# A minibinder for a single-stranded DNA-binding protein

Our target is the single-stranded DNA-binding protein from Magnetobacterium.

Target sequence: MYNRVTLAGYITHPPDFRLVDDDKSVVTLRLAVNSFEEVLFIDVVAFDKQAESCHKYLDKGSPILVEGRLKESTWEYEGQKKTKVQCIASKVVFLPRSGAKPELEEPF

Starting binder, 77 residues: GKDEENRLWLLTLSVDESVPNAEEILNFFKNMFERYAREIGETNVVIVVDVDRRALYVVAKRRLAVYFYEILREIFQ

Predicted starting complex, target first:
Amino acid sequence: MYNRVTLAGYITHPPDFRLVDDDKSVVTLRLAVNSFEEVLFIDVVAFDKQAESCHKYLDKGSPILVEGRLKESTWEYEGQKKTKVQCIASKVVFLPRSGAKPELEEPF
Amino acid sequence: GKDEENRLWLLTLSVDESVPNAEEILNFFKNMFERYAREIGETNVVIVVDVDRRALYVVAKRRLAVYFYEILREIFQ
């Protein structure tokens, strides 16, 4: 029983932030993850302090790292069963658009 | 030769002063790479964050070092 995912990508829309009850908050981010010839689109859900940080600092096009777990939601629409997979974030790290550089070299 | 695959390579991720959350980024990748190395049973790997130099250093065999490099390159391209 193990459910962990690590994602890196860009959000495609402004964060969808909502207050739930007096002291709880949730954000939904639409993440685009480029992989070779394909793009994965997935919702990322974060809560409370992370939700507030995402709401405050992220905008359309912001790059992020996410660690979390996958969750399937199922519902019915016009007699058809629909499913959606979301990522429930345990950690969201904001990436810079510039200023980070990897280098690979053989030591001698 | 097979000896080339067992030679150690150096991967460096450097983050300049314009990035306010450098330590958080570097530690995220350190933890991610350590976890992956552990999961595949690779013990000949050293991963270090140097906060003062604003860098993550990975010393590993070629295939693992290249794999981690490709991940970082795709993210920071």

Every structure and outcome here is a computed prediction rather than a measurement.

## Variant 1: L10I and E74H

We begin with the binder's first strand, where L10 rests against target E105 and shares a backbone hydrogen bond with it. E74, in helix 3, only grazes target N34. Following L10I and E74H, predicted binding is essentially unchanged. I10 keeps the hydrogen bond, which needs no particular side chain, and H74 remains peripheral. We keep the starting design as the parent sequence.

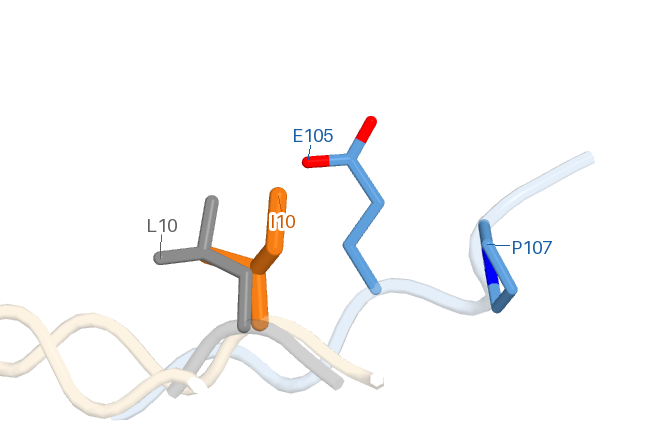
L10I near target E105 and P107, with the old side chain gray, the new one orange and target residues blue. Throughout, dashed lines are the polar contacts of just the one model drawn; the text follows the consensus of the predictions, so the two can differ.

## Variant 2: D16E and E24V

Binder D16, in a loop, lies against target G99 and forms a backbone hydrogen bond with it. E24, in helix 2, touches target V93. With D16E and E24V, the interface is predicted to be weaker than the parent's. Both new residues keep these contacts, so the loss has no obvious explanation.

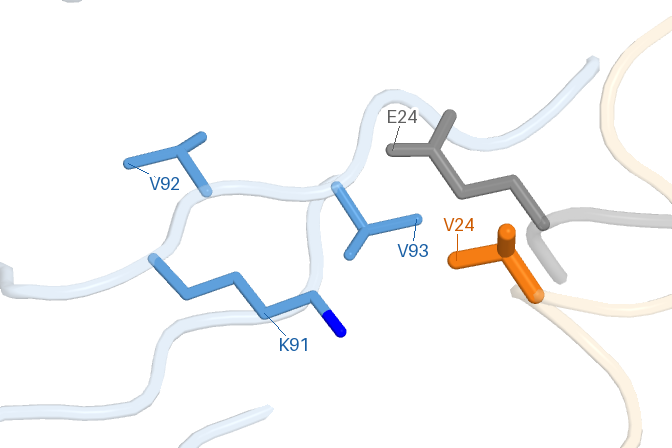
E24V near target K91, V92 and V93.

## Variant 3: L13E and F28W

On the binder's first strand, L13 meets target K101 and P102, while F28 in helix 2 spans target T6, L65, E67, K91 and V93. Given L13E and F28W, the variant is expected to fall far short of the parent sequence. No reliable bound arrangement emerges. A charge replacing leucine or an oversized ring could each be responsible.

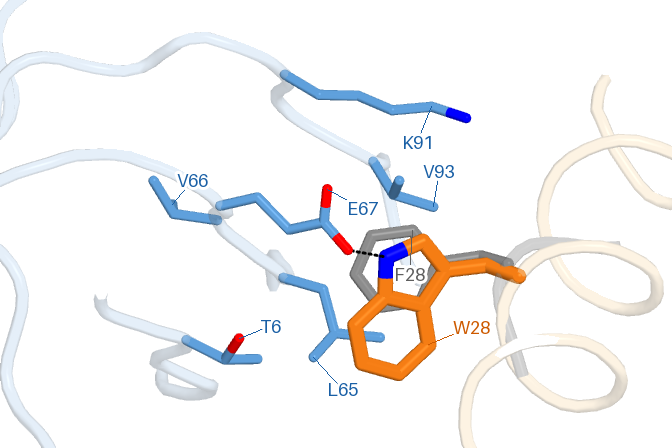
F28W near target T6, L65, E67, K91 and V93.

## Variant 4: L13Y and V19I

We revisit binder L13, along with V19, a loop residue touching target P96 and G99. Introducing L13Y and V19I sharply lowers predicted affinity. Again, the binder's placement is uncertain. Perhaps position 13 needs leucine's size and greasiness, although neither replacement there is tested alone.

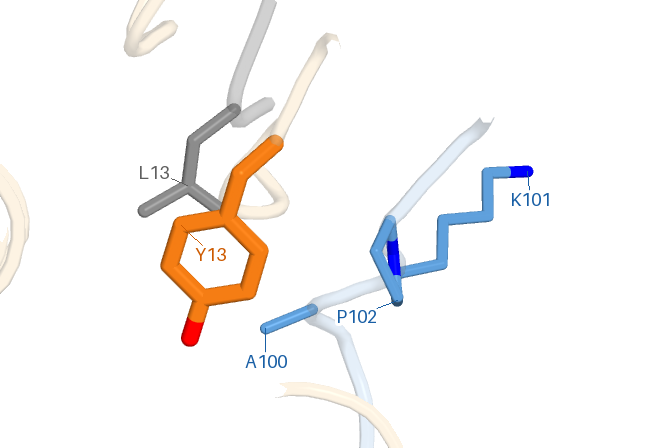
L13Y near target A100, K101 and P102.

## Variant 5: L10K and I75V

Binder L10 sits against target E105, and I75, in helix 3, touches target A8. With L10K and I75V in place, the binder is predicted to outbind the parent sequence.

K10 keeps both the backbone bond and the contact with E105, while V75 meets target L95 instead of A8. Lysine may suit its acidic neighbour, though no salt bridge appears, or the smaller valine may seat the helix better. This variant becomes the parent sequence.

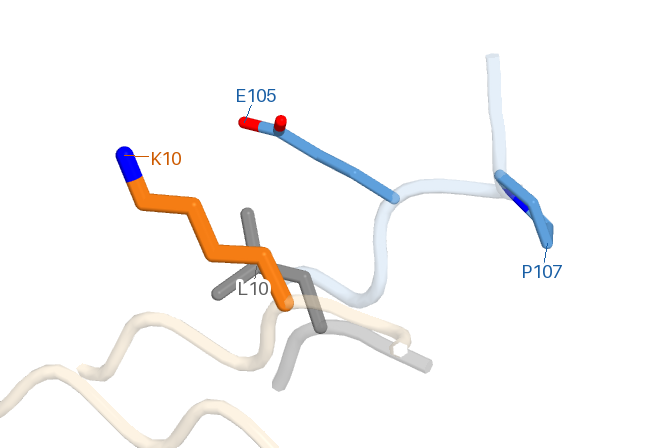
L10K near target E105 and P107.

## Variant 6: D16E and E24I

Back to binder D16, on target G99, and binder E24, on target V93. As for D16E with E24I, the model predicts looser binding. The contacts again persist. This resembles variant 2, but the cost could come from the longer acid at 16 or the branched hydrophobic residue at 24.

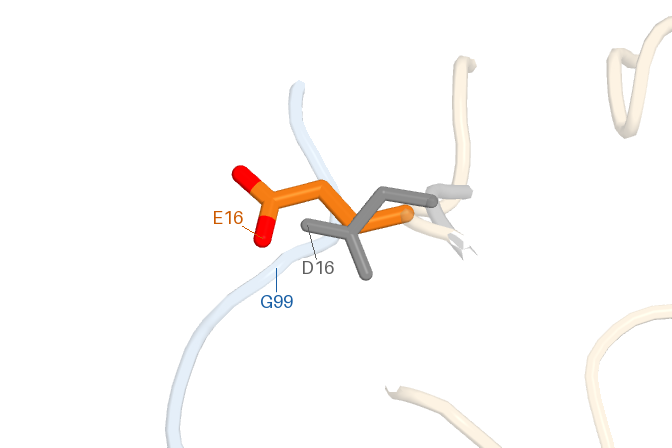
D16E near target G99.

## Variant 7: R7K and M32F

Binder R7, in a loop, touches target P107, and M32, in helix 2, touches target T6. Following R7K and M32F, the complex shows improved predicted binding.

K7 has no lasting contact with the target, while F32 stays against T6. Elsewhere, binder E39 gains a hydrogen bond to target Y2, and binder F76 regains a contact with target P96 that variant 5 had lost. The rigid ring may settle helix 2 against the target's strands, though we cannot separate the two replacements. We carry both into the new parent sequence.

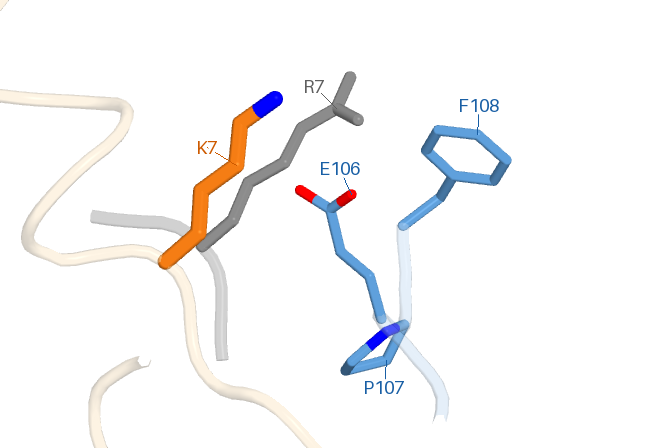
R7K near target E106, P107 and F108.

## Variant 8: N6E and V58I

Neither binder N6, in helix 1, nor V58, in strand 3, consistently touches the target. With N6E and V58I, the predicted interface is about as good as the parent's. Both positions stay out of contact, which probably explains the tolerance. The parent sequence stands.

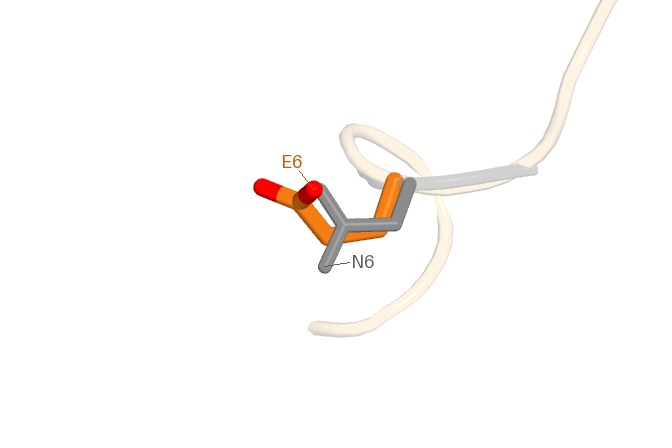
N6E, with no target residue close enough to draw.

## Variant 9: W9V and E34S

W9, on the binder's first strand, covers target L104, E105 and E106. Binder E34, in helix 2, makes no regular contact. Given W9V and E34S, the variant is expected to roughly equal the parent sequence, which we retain.

V9 touches target P107 instead, and S34 stays clear. Binder L11 now rests on target L104, and binder R62 forms a salt bridge with target E106, possibly making up for the missing ring.

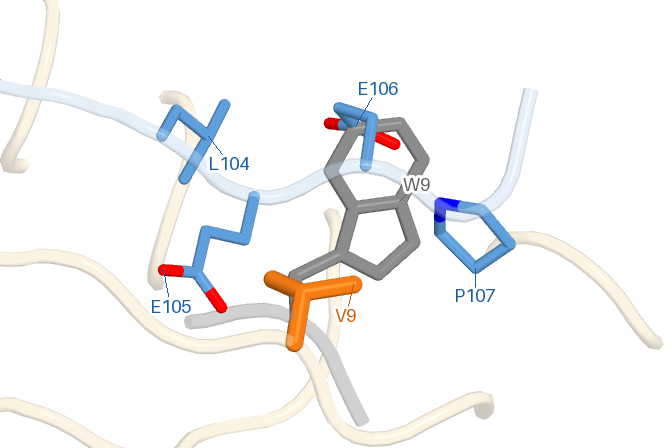
W9V near target L104, E105, E106 and P107.

## Variant 10: W9V and Y57K

Now we pair the same replacement at binder W9 with one at Y57, a strand 3 residue without lasting target contacts. Introducing W9V and Y57K leaves predicted affinity about the same. V9 meets target E106 and P107, K57 stays clear, and the same L11 and R62 contacts appear. Tryptophan therefore seems dispensable, but the parent sequence stays.

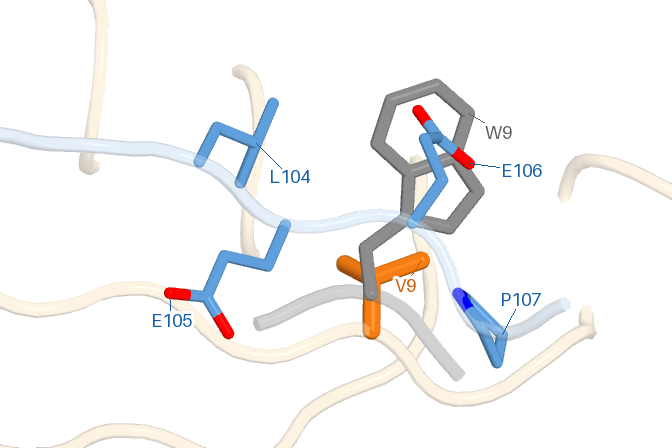
W9V beside target residues L104 through P107.

## Variant 11: L11I and I25M

Binder L11, on the first strand, brushes target P102, E103 and L104, and I25, in helix 2, touches target P96. With L11I and I25M in place, the binder is predicted to badly underperform the parent sequence.

I11 brushes only E103 and L104. M25 reaches target V93, L95 and P96, while binder E24 loses V93. More contacts need not mean a better fit: either change in shape may disturb neighbouring side chains.

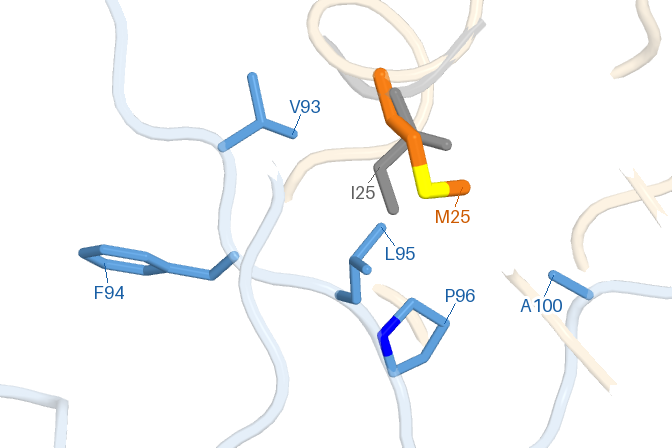
I25M near target V93, L95 and P96.

## Variant 12: D16E and F28L

Binder D16 adjoins target G99, and F28 makes its broad contact across the target's strands. For D16E with F28L, much looser binding is predicted.

E16 keeps G99, but L28 retains only target L65 and V93. Binder R35 also loses its packing with target R4, and E39 its bond to target Y2. The missing ring plausibly loosens helix 2, although every variant containing D16E has lost ground.

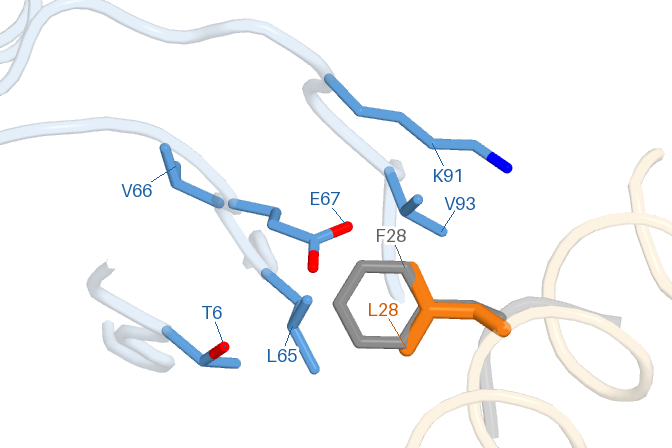
F28L near target T6, L65, E67, K91 and V93.

## Variant 13: L8R and F76Y

Binder L8, in a loop, skims target P107, while F76, in helix 3, nestles against target L95, P96 and A100. Following L8R and F76Y, predicted binding is severely impaired.

R8 remains marginal. Y76 loses P96, and binder L13, E24 and I25 each lose a contact too. The added hydroxyl may fit poorly in this nonpolar patch, though arginine could contribute.

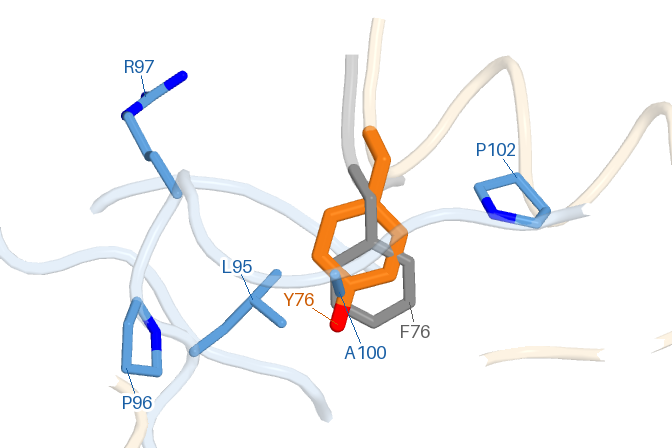
F76Y near target L95, P96 and A100.

## Variant 14: I25L and R73P

Binder I25 touches target P96, and R73, in helix 3, lightly touches target P102. With I25L and R73P, the predicted interface is far weaker than the parent's.

L25 keeps P96, while P73 meets target A8 and L95, and binder L13 loses target A100 and K101. Proline lacks the backbone NH that a helix needs, so distortion of helix 3 is a likely contributor.

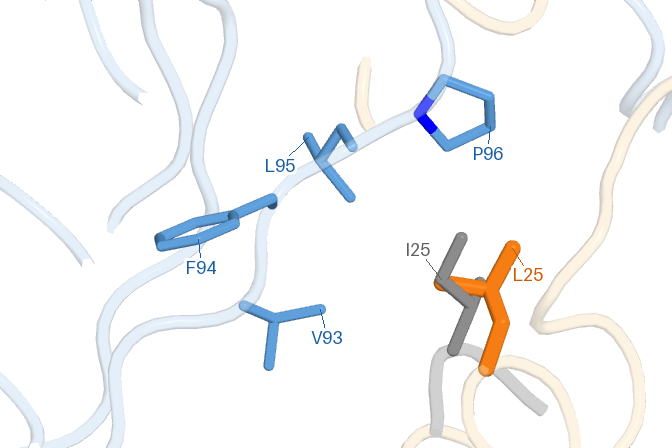
I25L near target V93, L95 and P96.

## Variant 15: R35Y and Y69R

Binder R35, in helix 2, forms a salt bridge with target E67 and lies against the like-charged target R4. Binder Y69, in helix 3, covers target P102, E103 and L104. Given R35Y and Y69R, the variant is expected to fall well below the parent sequence.

Y35 hydrogen-bonds to target Y2, binder E39 loses that partner, and R69 retains only L104. Losing the salt bridge and the aromatic cover probably outweighs any relief from charge repulsion.

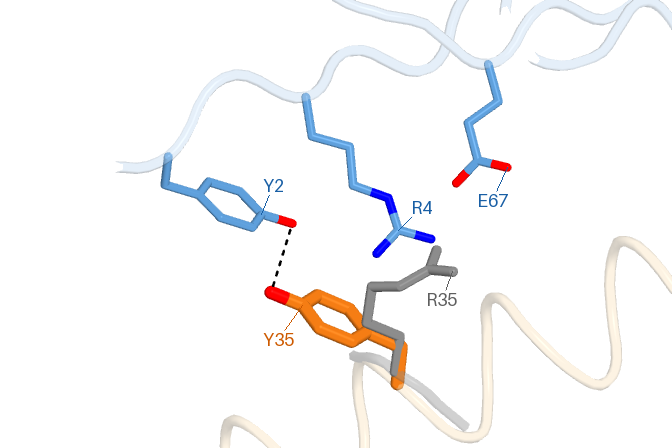
R35Y near target Y2, R4 and E67.

## Variant 16: L8A and E39L

Binder L8 skims target P107, and E39, in helix 2, hydrogen-bonds to target Y2. Introducing L8A and E39L leaves predicted affinity roughly unchanged. A8 remains marginal, and L39 leans against Y2, so nonpolar contact may substitute for the bond. We keep the parent sequence.

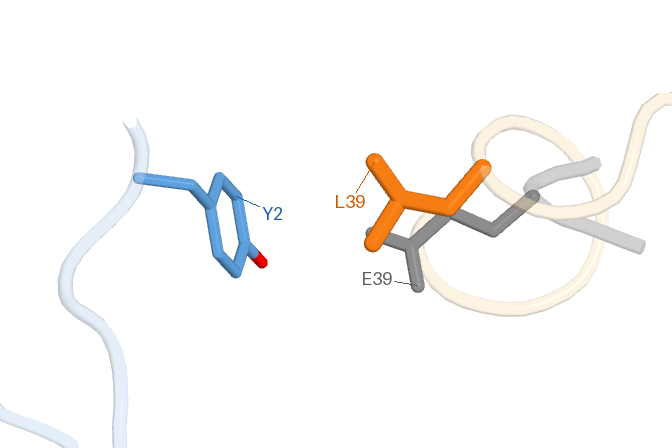
E39L near target Y2.

## Variant 17: E24V and L72Y

Binder E24 touches target V93, and L72, in helix 3, touches target P102. With E24V and L72Y in place, the binder is predicted to trail the parent sequence by a wide margin.

V24 keeps V93. Y72 adds target A100, but binder L13 loses target K101. The larger ring may crowd this stretch, though E24V also appeared in an earlier weaker variant.

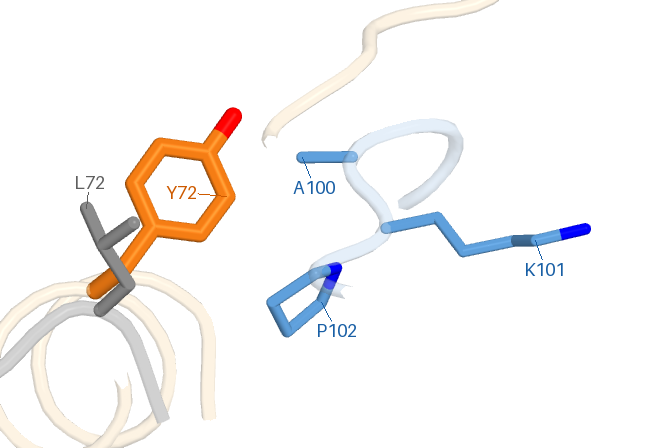
L72Y near target A100, K101 and P102.

## What this target wants

The best design is variant 7, carrying R7K, L10K, M32F and I75V. It is predicted to bind far better than the start, with a confidently modelled interface.

Final binder: GKDEENKLWKLTLSVDESVPNAEEILNFFKNFFERYAREIGETNVVIVVDVDRRALYVVAKRRLAVYFYEILREVFQ

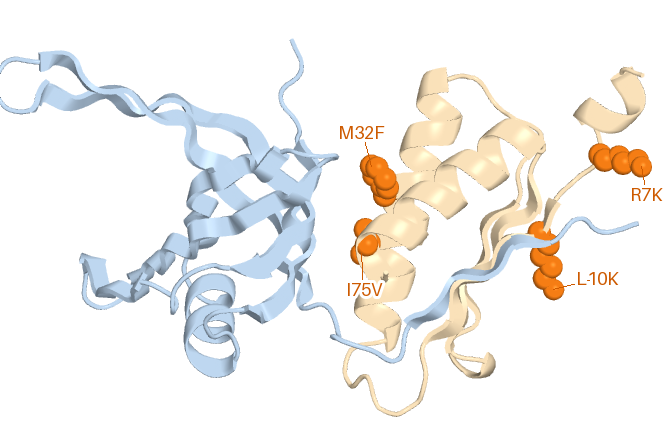
The final complex, with the target pale blue, the binder pale orange and side chains that differ from the start as orange spheres.

The predictions favor a binder that pairs with the target's tail, using the backbones of binder K10, T12, S14 and D16 to bond to target E105, E103, K101 and G99. Around that pairing, they favor close-fitting, largely nonpolar side chains: binder L13, V19, I25, Y69, L72, V75 and F76 against the target's stretch from L95 to L104. Against the target's strands, they favor phenylalanines at binder positions 28 and 32, with R35 bridging to target E67.

Binder positions 6, 9, 34, 39, 57, 58 and 74 appear tolerant. Because replacements come in pairs, the warnings are tentative, but the predictions argue against changing binder L13, I25 or Y69, resizing F28, putting tyrosine at 72 or 76, placing proline in helix 3, and combining D16E with a branched hydrophobic residue at 24.